# Designing a minibinder around an arginine

An arginine extends from a strand of the CENP-V/GFA domain-containing protein from Hyphomicrobiales, offering a binder both a positively charged tip and a long stem to lean against. Here, a 94-residue minibinder covers that arginine and the surface around it.

Target sequence: MENKGQCYCGQVTFTVTGEPVRMAACHCNACRRLSGTGHLVQAFYKKDQVHIKGDTKSFDAPADSGNMRTRHFCPVCGSRLFSENEKLPDIIGIAVGAFDNSDWFKPQIALYSSERPIWDYMDPELKTADHMT

Starting binder: GKYTDSETVDVKFSDGSEAITTIYAYEEDGKSRFRLVIEANGEETSKDYKSAKDLLEFLKKNSDIMLSFTIVFQESKNKAFQELLAEYDAELFD

Structure prediction before any mutation:
């Protein structure tokens, strides 16, 4: 199955084939600040499932583990689109809000749920984890 | 000790090759251990890992194998496989 998406302005587009490897929501402080919302939702794919057109700008930041994570955004409109972790070089995360149709998205877990703001609704039946030790 | 559980998947690699891959879980001295078995081209290879973290280091460099197992690990009730998936999620969202 093929799914398509783009940044707000359309300068960066992408197409994915097949199902995502993992789907999750994250409430940690970094994800809230990166998204500007109560949580960040991502779908993770093998890089060979994803075809990207257009140029992104990126920044790198080390995680608490010391691993570098690269986050990609459209340099024109600012849309956050992709993320990569150096320890998982074959995996790319895609911001779910960038898909033209995202009705297939069903998060499998909500991470750092203890950091969820009280105003941020999440399905109470969703599996949660508070720590990644 | 005998295996407490196992999961088997047909792994398709990016180069088009395929392998039948099984991950066995077992306990030794009260600790979770794993055996990885890869069957391809009529040949079988195996290796034991003394912890979820040790097996994960291999799987992070062999993402086609790990990606094939994430769904079966999500659905598993075996604590060792849940531990492995939790370690993977920690890396994914680190």
């Amino acid at each position: 199955m093929e799914n398509k998406g783009q940044c707000y302005c359309g300068q960066v587009t992408f197409t994915v084939t097949g199902e995502p490897v993992r789907m999750a929501a994250c409430h940690c402080n970094a994800c809230r600040r990166l998204s500007g919302t109560g949580h960040l939702v991502q779908a993770f794919y093998k890089k060979d499932q994803v075809h990207i057109k257009g140029d992104t700008k990126s920044f790198d930041a080390p995680a608490d583990s010391g691993n570098m994570r690269t986050r990609h955004f459209c340099p024109v409109c600012g849309s956050r689109l992709f993320s990569e972790n150096e320890k998982l070089p074959d995996i790319i995360g895609i911001a779910v809000g960038a898909f033209d149709n995202s009705d297939w998205f069903k998060p499998q877990i909500a991470l750092y749920s203890s950091e969820r703001p009280i105003w941020d609704y999440m399905d109470p039946e969703l599996k949660t984890a508070d720590h990644m030790t | 000790g005998k295996y407490t559980d196992s999961e088997t998947v047909d792994v398709k690699f990016s180069d088009g090759s395929e392998a039948i891959t099984t991950i066995y879980a077992y306990e030794e001295d009260g600790k979770s251990r794993f055996r990885l078995v890869i069957e391809a081209n009529g040949e079988e290879t195996s290796k034991d890992y003394k912890s979820a973290k040790d097996l994960l280091e291999f799987l992070k460099k062999n993402s086609d194998i790990m990606l094939s197992f994430t769904i079966v690990f999500q659905e598993s009730k075996n604590k060792a496989f849940q531990e492995l998936l939790a370690e993977y999620d920690a890396e994914l969202f680190d």

The arginine is target R22, and the binder meets it with helices 2 and 3. All structures and outcomes here are computed rather than measured, with each effect on binding judged from a model's assessment of the predicted interface. Every mutant is made from the running best, initially the starting binder, and compared with it.

## Mutant 1

What does D to N at position 89 do?

Result: Computed binding goes down sharply. In helix 3, binder D89 forms a salt bridge with target R22, whereas the mutant cannot be placed reliably. Asparagine is similar in size but neutral, which suggests that the charge matters.

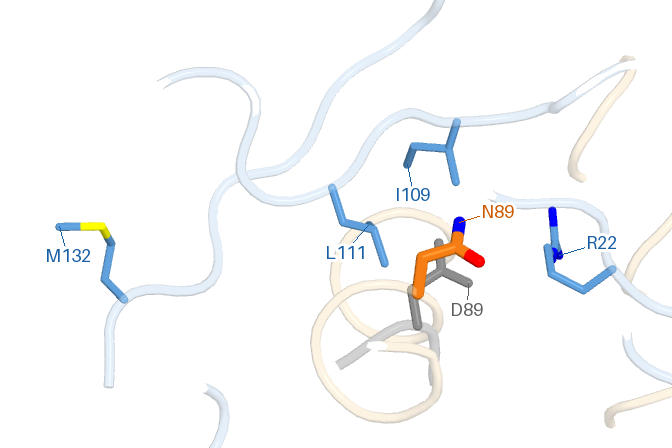
D to N at position 89, old side chain in gray and new in orange, with target residues including R22 and I109 in blue. The close-ups each come from a single predicted structure, whose polar contacts are dashed; the text goes by what most predictions agree on, which may be fewer bonds.

## Mutant 2

What about S to Y at position 63 with L to W at position 92?

Result: The predicted effect is strongly negative. Binder S63 only grazes target D90, but L92 nestles among target R22, F44 and L88. No dependable complex emerges. Tryptophan may overfill that pocket, though the tyrosine could also be responsible.

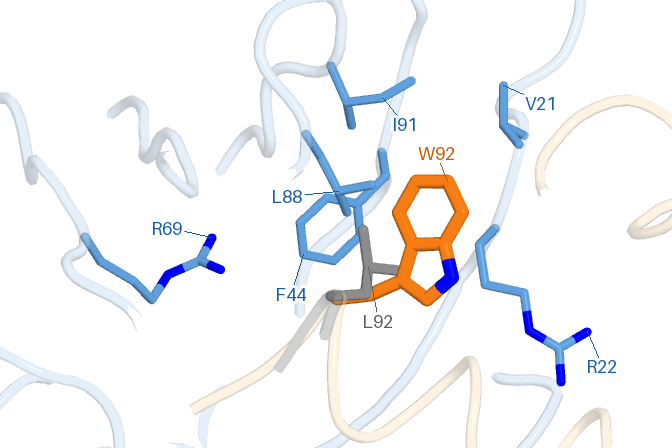
L to W at position 92, with target R22, F44 and L88.

## Mutant 3

How do L to I at position 67 and F to M at position 93 fare?

Result: Predicted binding is improved, and both mutations carry forward. In helix 2, I67 keeps target V21 and K46 and adds I91. In helix 3, M93 keeps target A24, F44 and L111 and adds C26 and L40. Flexible methionine may fit this hydrophobic patch better than a rigid ring, but either mutation could supply the gain.

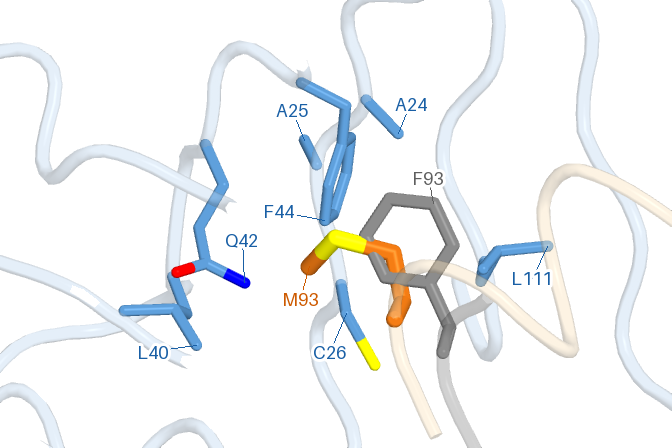
F to M at position 93, with target A24, C26, L40 and F44.

## Mutant 4

What follows from E to M at position 87 and A to D at position 90?

Result: Predicted binding is essentially unchanged, so the running best stays. Binder position 87 has no lasting contact either way. The new aspartate rests against target M132, while binder T70 loses touch with target R22.

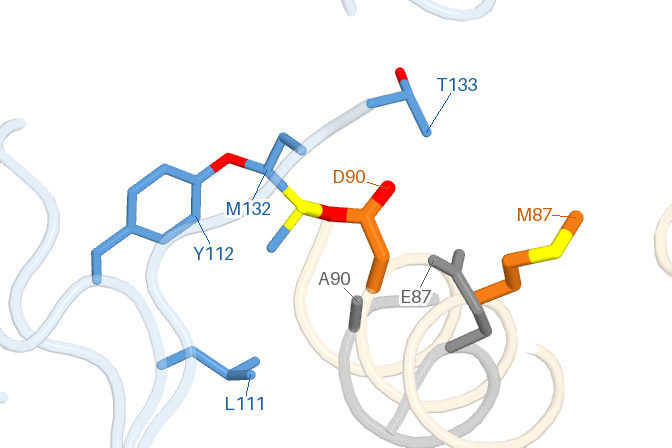
E to M at position 87 and A to D at position 90, with target L111 and M132.

## Mutant 5

What happens with D to M at position 89 and D to Q at position 94?

Result: This mutant is far less likely to bind, by the model, and has no trustworthy placement. Binder D89 normally pairs with target R22, while the terminal D94 hydrogen-bonds to target S65 and R69. Losing the salt bridge could be enough, judging by mutant 1.

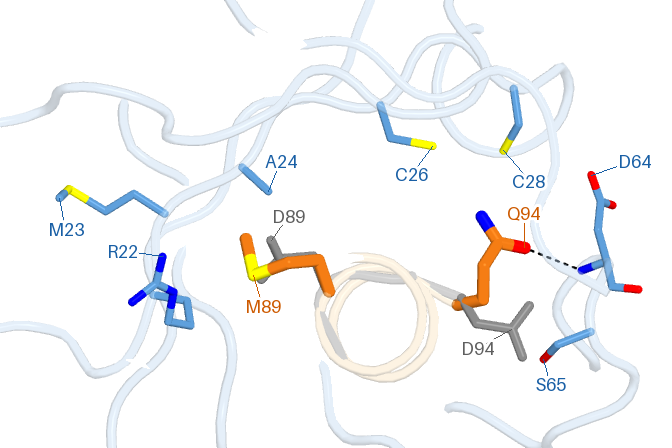
D to M at position 89 and D to Q at position 94, with target R22 and S65.

## Mutant 6

Do T to L at position 70 and Q to E at position 82 make a difference?

Result: The pair is expected to reduce affinity. Binder position 70 shifts its contact from target R22 to V21. Glutamate at 82 might seem a natural partner for target K127, yet it hardly reaches the lysine, and glutamine's hydrogen bond is lost.

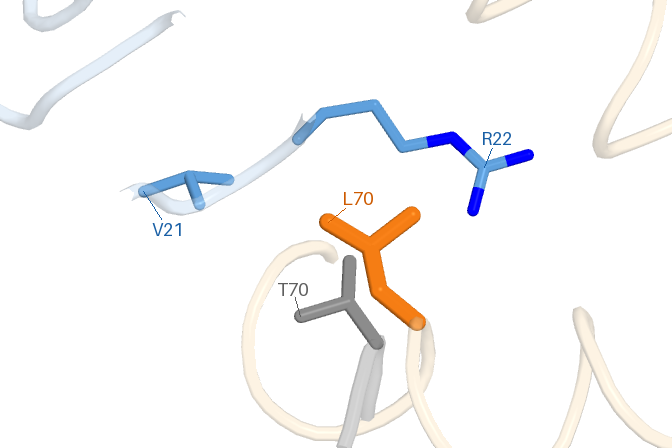
T to L at position 70, with target V21 and R22.

## Mutant 7

What comes of Q to D at position 74 with D to I at position 89?

Result: Predicted binding is greatly reduced, with no convincing bound arrangement. Both original side chains engage target R22, Q74 by a hydrogen bond and D89 by a salt bridge. An acid at 74 apparently cannot replace the one removed from 89.

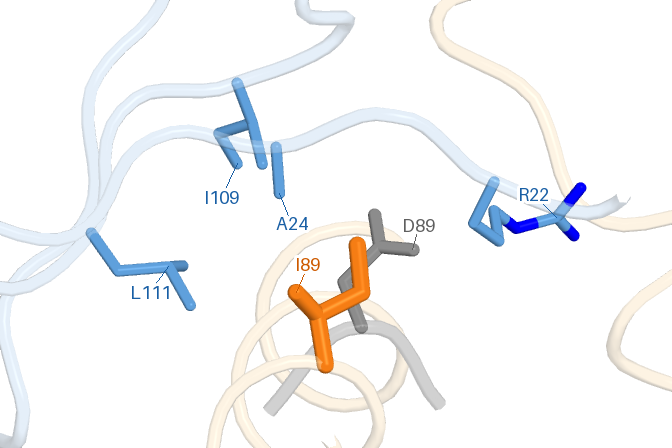
D to I at position 89, with target R22 and I109.

## Mutant 8

Does K to N at position 53 matter?

Result: Computed binding stays about level, and the mutation is not kept. Binder K53, in helix 1, merely brushes target T133, and asparagine finds no steady partner, so little changes at the interface.

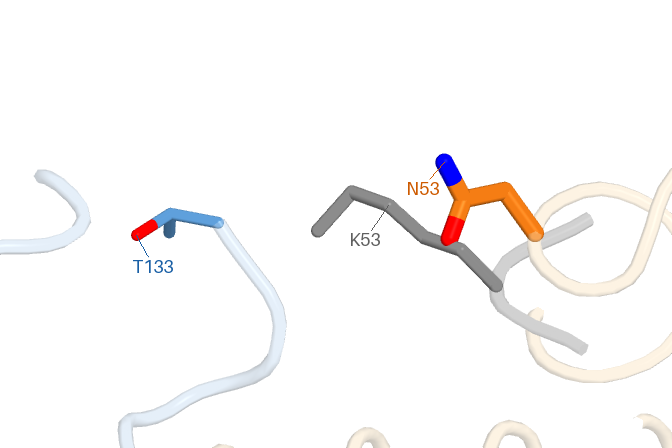
K to N at position 53, with target T133.

## Mutant 9

What is the effect of A to K at position 90?

Result: Computed binding goes up, making this the running best. Alanine scarcely reaches target L111 and M132. Lysine lies against target L111 and Y112 and hydrogen-bonds to the backbone of D130. Its long stem and amine tip probably offer a reach that alanine and aspartate lack.

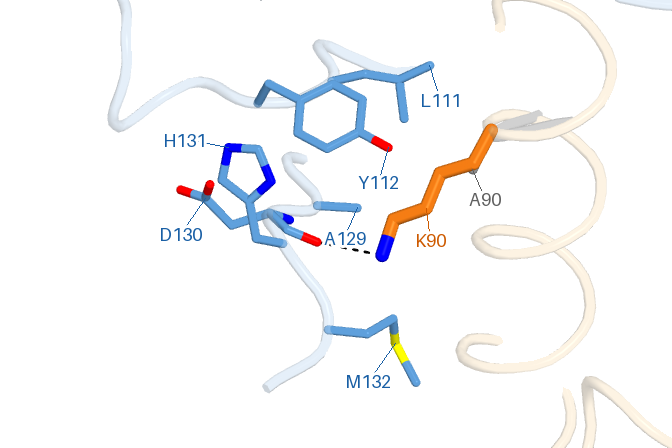
A to K at position 90, with target L111, Y112 and D130.

## Mutant 10

How about L to F at position 85 with Y to W at position 88?

Result: A large loss of affinity is expected. Binder L85 and Y88 both lean on target R22, and with the larger replacements the model cannot settle on a complex. Crowding around the arginine is a plausible cause.

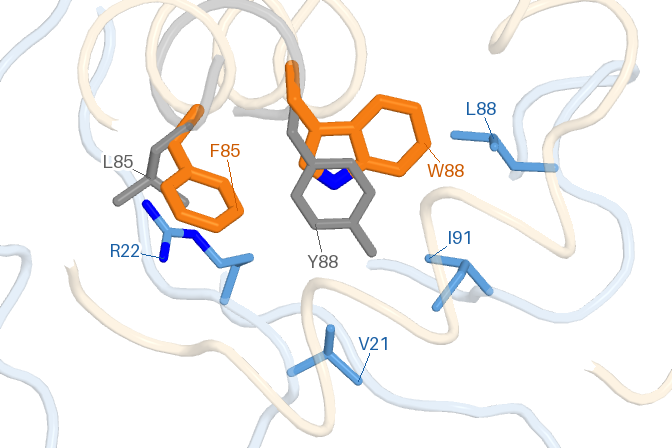
L to F at position 85 and Y to W at position 88, with target V21 and R22.

## Mutant 11

Where does S to K at position 63 lead?

Result: The predicted effect is negative. Serine in helix 2 hydrogen-bonds to target D90, while lysine only rests against it despite the opposite charge. Binder D64 also loses its salt bridge to target K46, hinting that the longer side chain disturbs its neighbors.

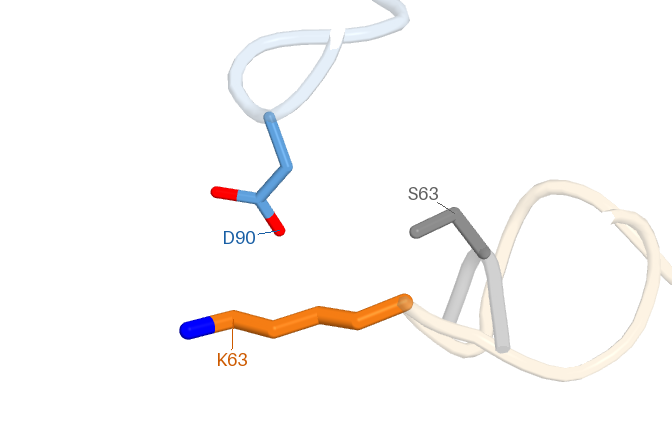
S to K at position 63, with target D90.

## Mutant 12

What do K to A at position 60 and A to V at position 86 do?

Result: They are expected to enhance affinity, and both join the running best. Alanine at 60 still touches target K87 but removes a like charge beside it. Valine at 86 packs against target A129 and T133, where alanine made little contact. Less repulsion, fuller packing or both could explain the gain.

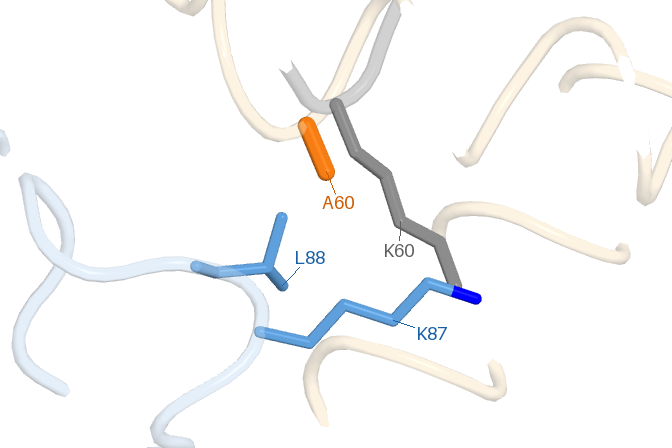
K to A at position 60, with target K87 and L88.

## Mutant 13

Does I to K at position 71 change anything?

Result: The mutant is more likely to bind, by the model, and becomes the running best. Neither side chain at this helix 2 position holds a target contact, and some contacts elsewhere disappear. The contacts do not explain this gain.

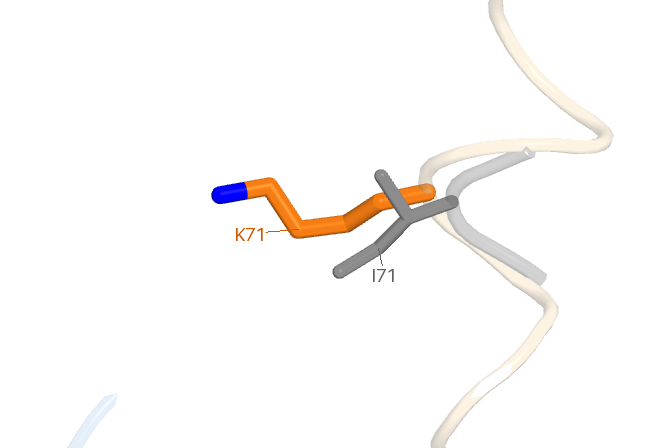
I to K at position 71, with no target residue near enough to draw.

## Mutant 14

How do L to F at position 85 and D to N at position 94 play out?

Result: Computed binding falls steeply. Binder F85 still touches target R22, but Q74 loses its hydrogen bond to that arginine. Binder N94 keeps the backbone bond to target R69 and gives up target A63 and S65. Either mutation could be responsible.

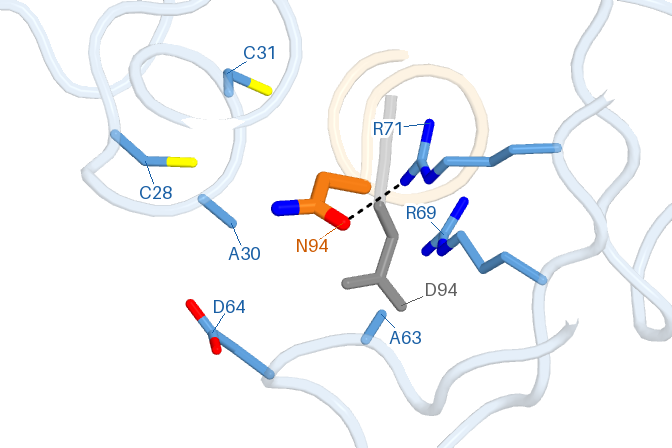
D to N at position 94, with target A63 and R69.

## Mutant 15

What does L to Y at position 85 do alone?

Result: The predicted effect is large and negative. Tyrosine meets target R22 as leucine does, but binder Q82 loses its hydrogen bond to target K127, as in mutant 14. An aromatic ring here may shift how helix 3 sits.

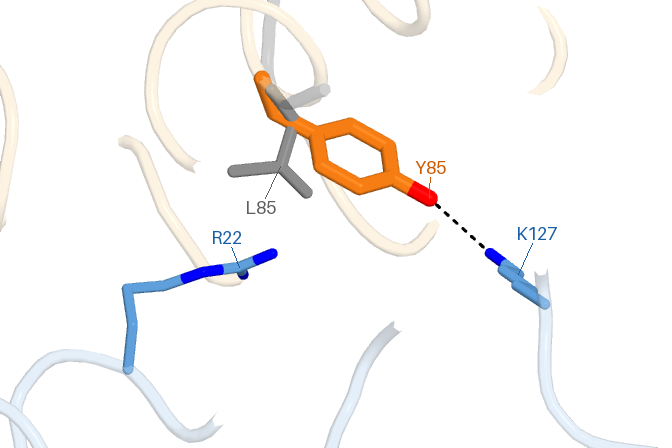
L to Y at position 85, with target R22 and K127.

## Mutant 16

What if Q to W at position 74 accompanies L to Y at position 85?

Result: Predicted binding is again much reduced. Tryptophan trades a hydrogen bond to target R22 for packing against R22 and Q108. Tyrosine bonds to target K127, but binder Q82 no longer does, and binder D94 loses its bond to target S65. The new contacts apparently cannot compensate.

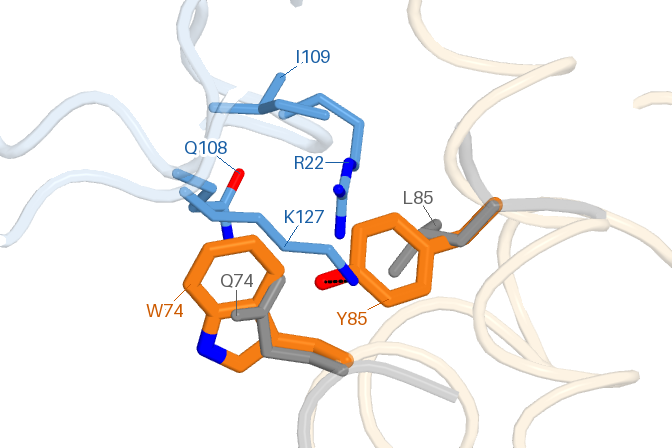
Q to W at position 74 and L to Y at position 85, with target R22, Q108 and K127.

## Mutant 17

What comes of T to K at position 70 with V to A at position 86?

Result: The model finds binding far less likely. Lysine bonds to the backbone of target V21, but threonine's contact with R22 goes. Alanine abandons valine's packing against target I109, A129 and T133. Lost packing and a positive charge near the arginine may both contribute.

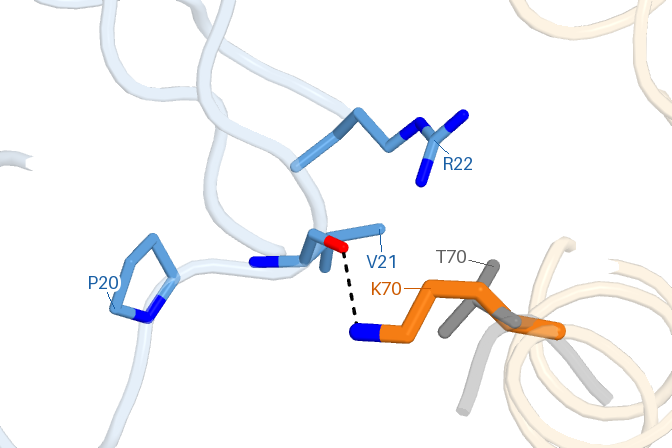
T to K at position 70, with target P20, V21 and R22.

## Mutant 18

How do E to F at position 57 and L to F at position 92 fare?

Result: Computed binding drops markedly. Binder position 57 hardly meets the target either way. At 92, phenylalanine touches target K87 and L88 but loses leucine's hold on R22, F44 and I91. As with tryptophan, the ring may fit the pocket poorly, though neither is tested alone.

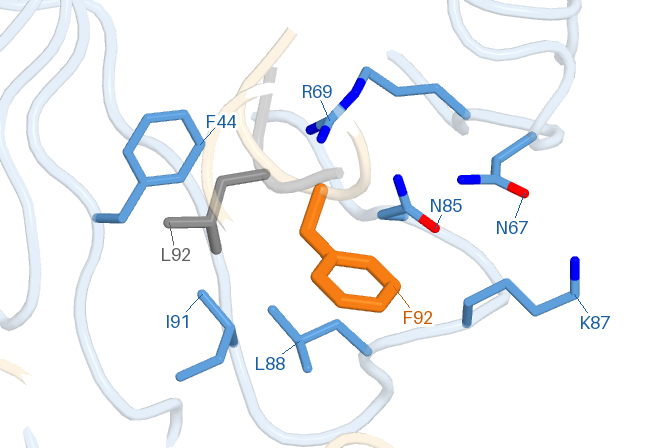
L to F at position 92, with target F44, K87 and L88.

## Mutant 19

What does T to L at position 70 do by itself?

Result: Predicted binding is reduced. Leucine keeps target R22 and adds V21, but binder V86 loses target I109 and binder E87 loses its bond to target T133. The larger side chain may nudge the binder out of position.

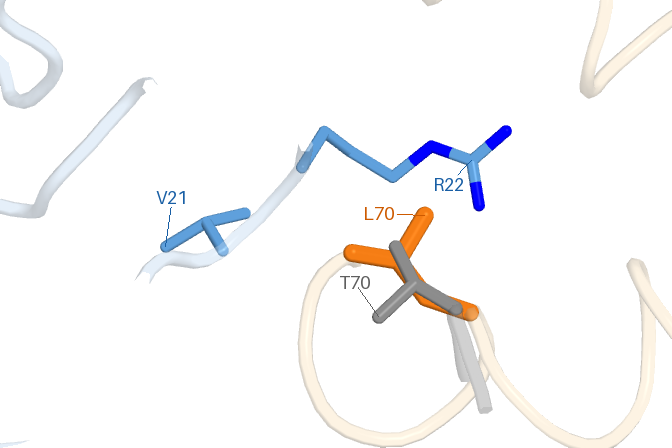
T to L at position 70, with target V21 and R22.

## The overall best

Mutant 13 is the overall best, with a confidently modelled interface and far better predicted binding than the start. It carries A60, I67, K71, V86, K90 and M93.

Final binder: GKYTDSETVDVKFSDGSEAITTIYAYEEDGKSRFRLVIEANGEETSKDYKSAKDLLEFLAKNSDIMISFTKVFQESKNKAFQELLVEYDKELMD

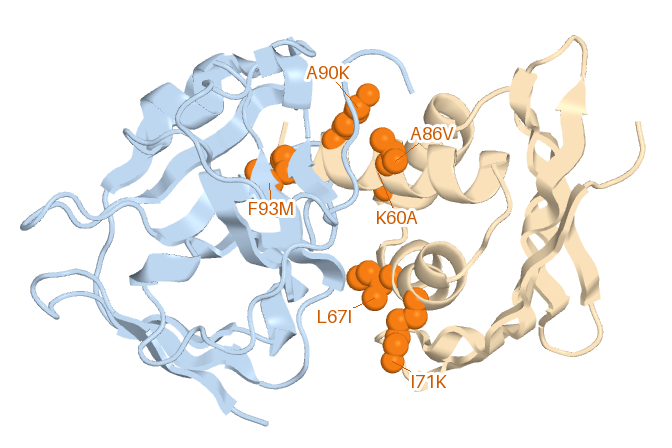
The final complex, with the target in pale blue, the binder in pale orange and side chains that differ from the start as orange spheres.

## What this target wants

The predictions favor an aspartate at binder position 89 to pair with target R22, surrounded by a small T70, a hydrogen-bonding Q74, an aliphatic L85 and the ring of Y88. Beside the arginine, the target's hydrophobic surface is best served by nonaromatic side chains, the binder's I67, L92 and M93.

Toward the target's C terminus, the model favors a long lysine at binder position 90. Valine at 86 and alanine at 60 are favored as a pair, and lysine at 71 for reasons the contacts leave open. Binder S63, D64, Q82 and D94 supply polar links to target D90, K46, K127 and S65, respectively.

The predictions argue against removing the charge at binder position 89, placing aromatic rings at 85 or 92, and lengthening the side chains at 63 or 70.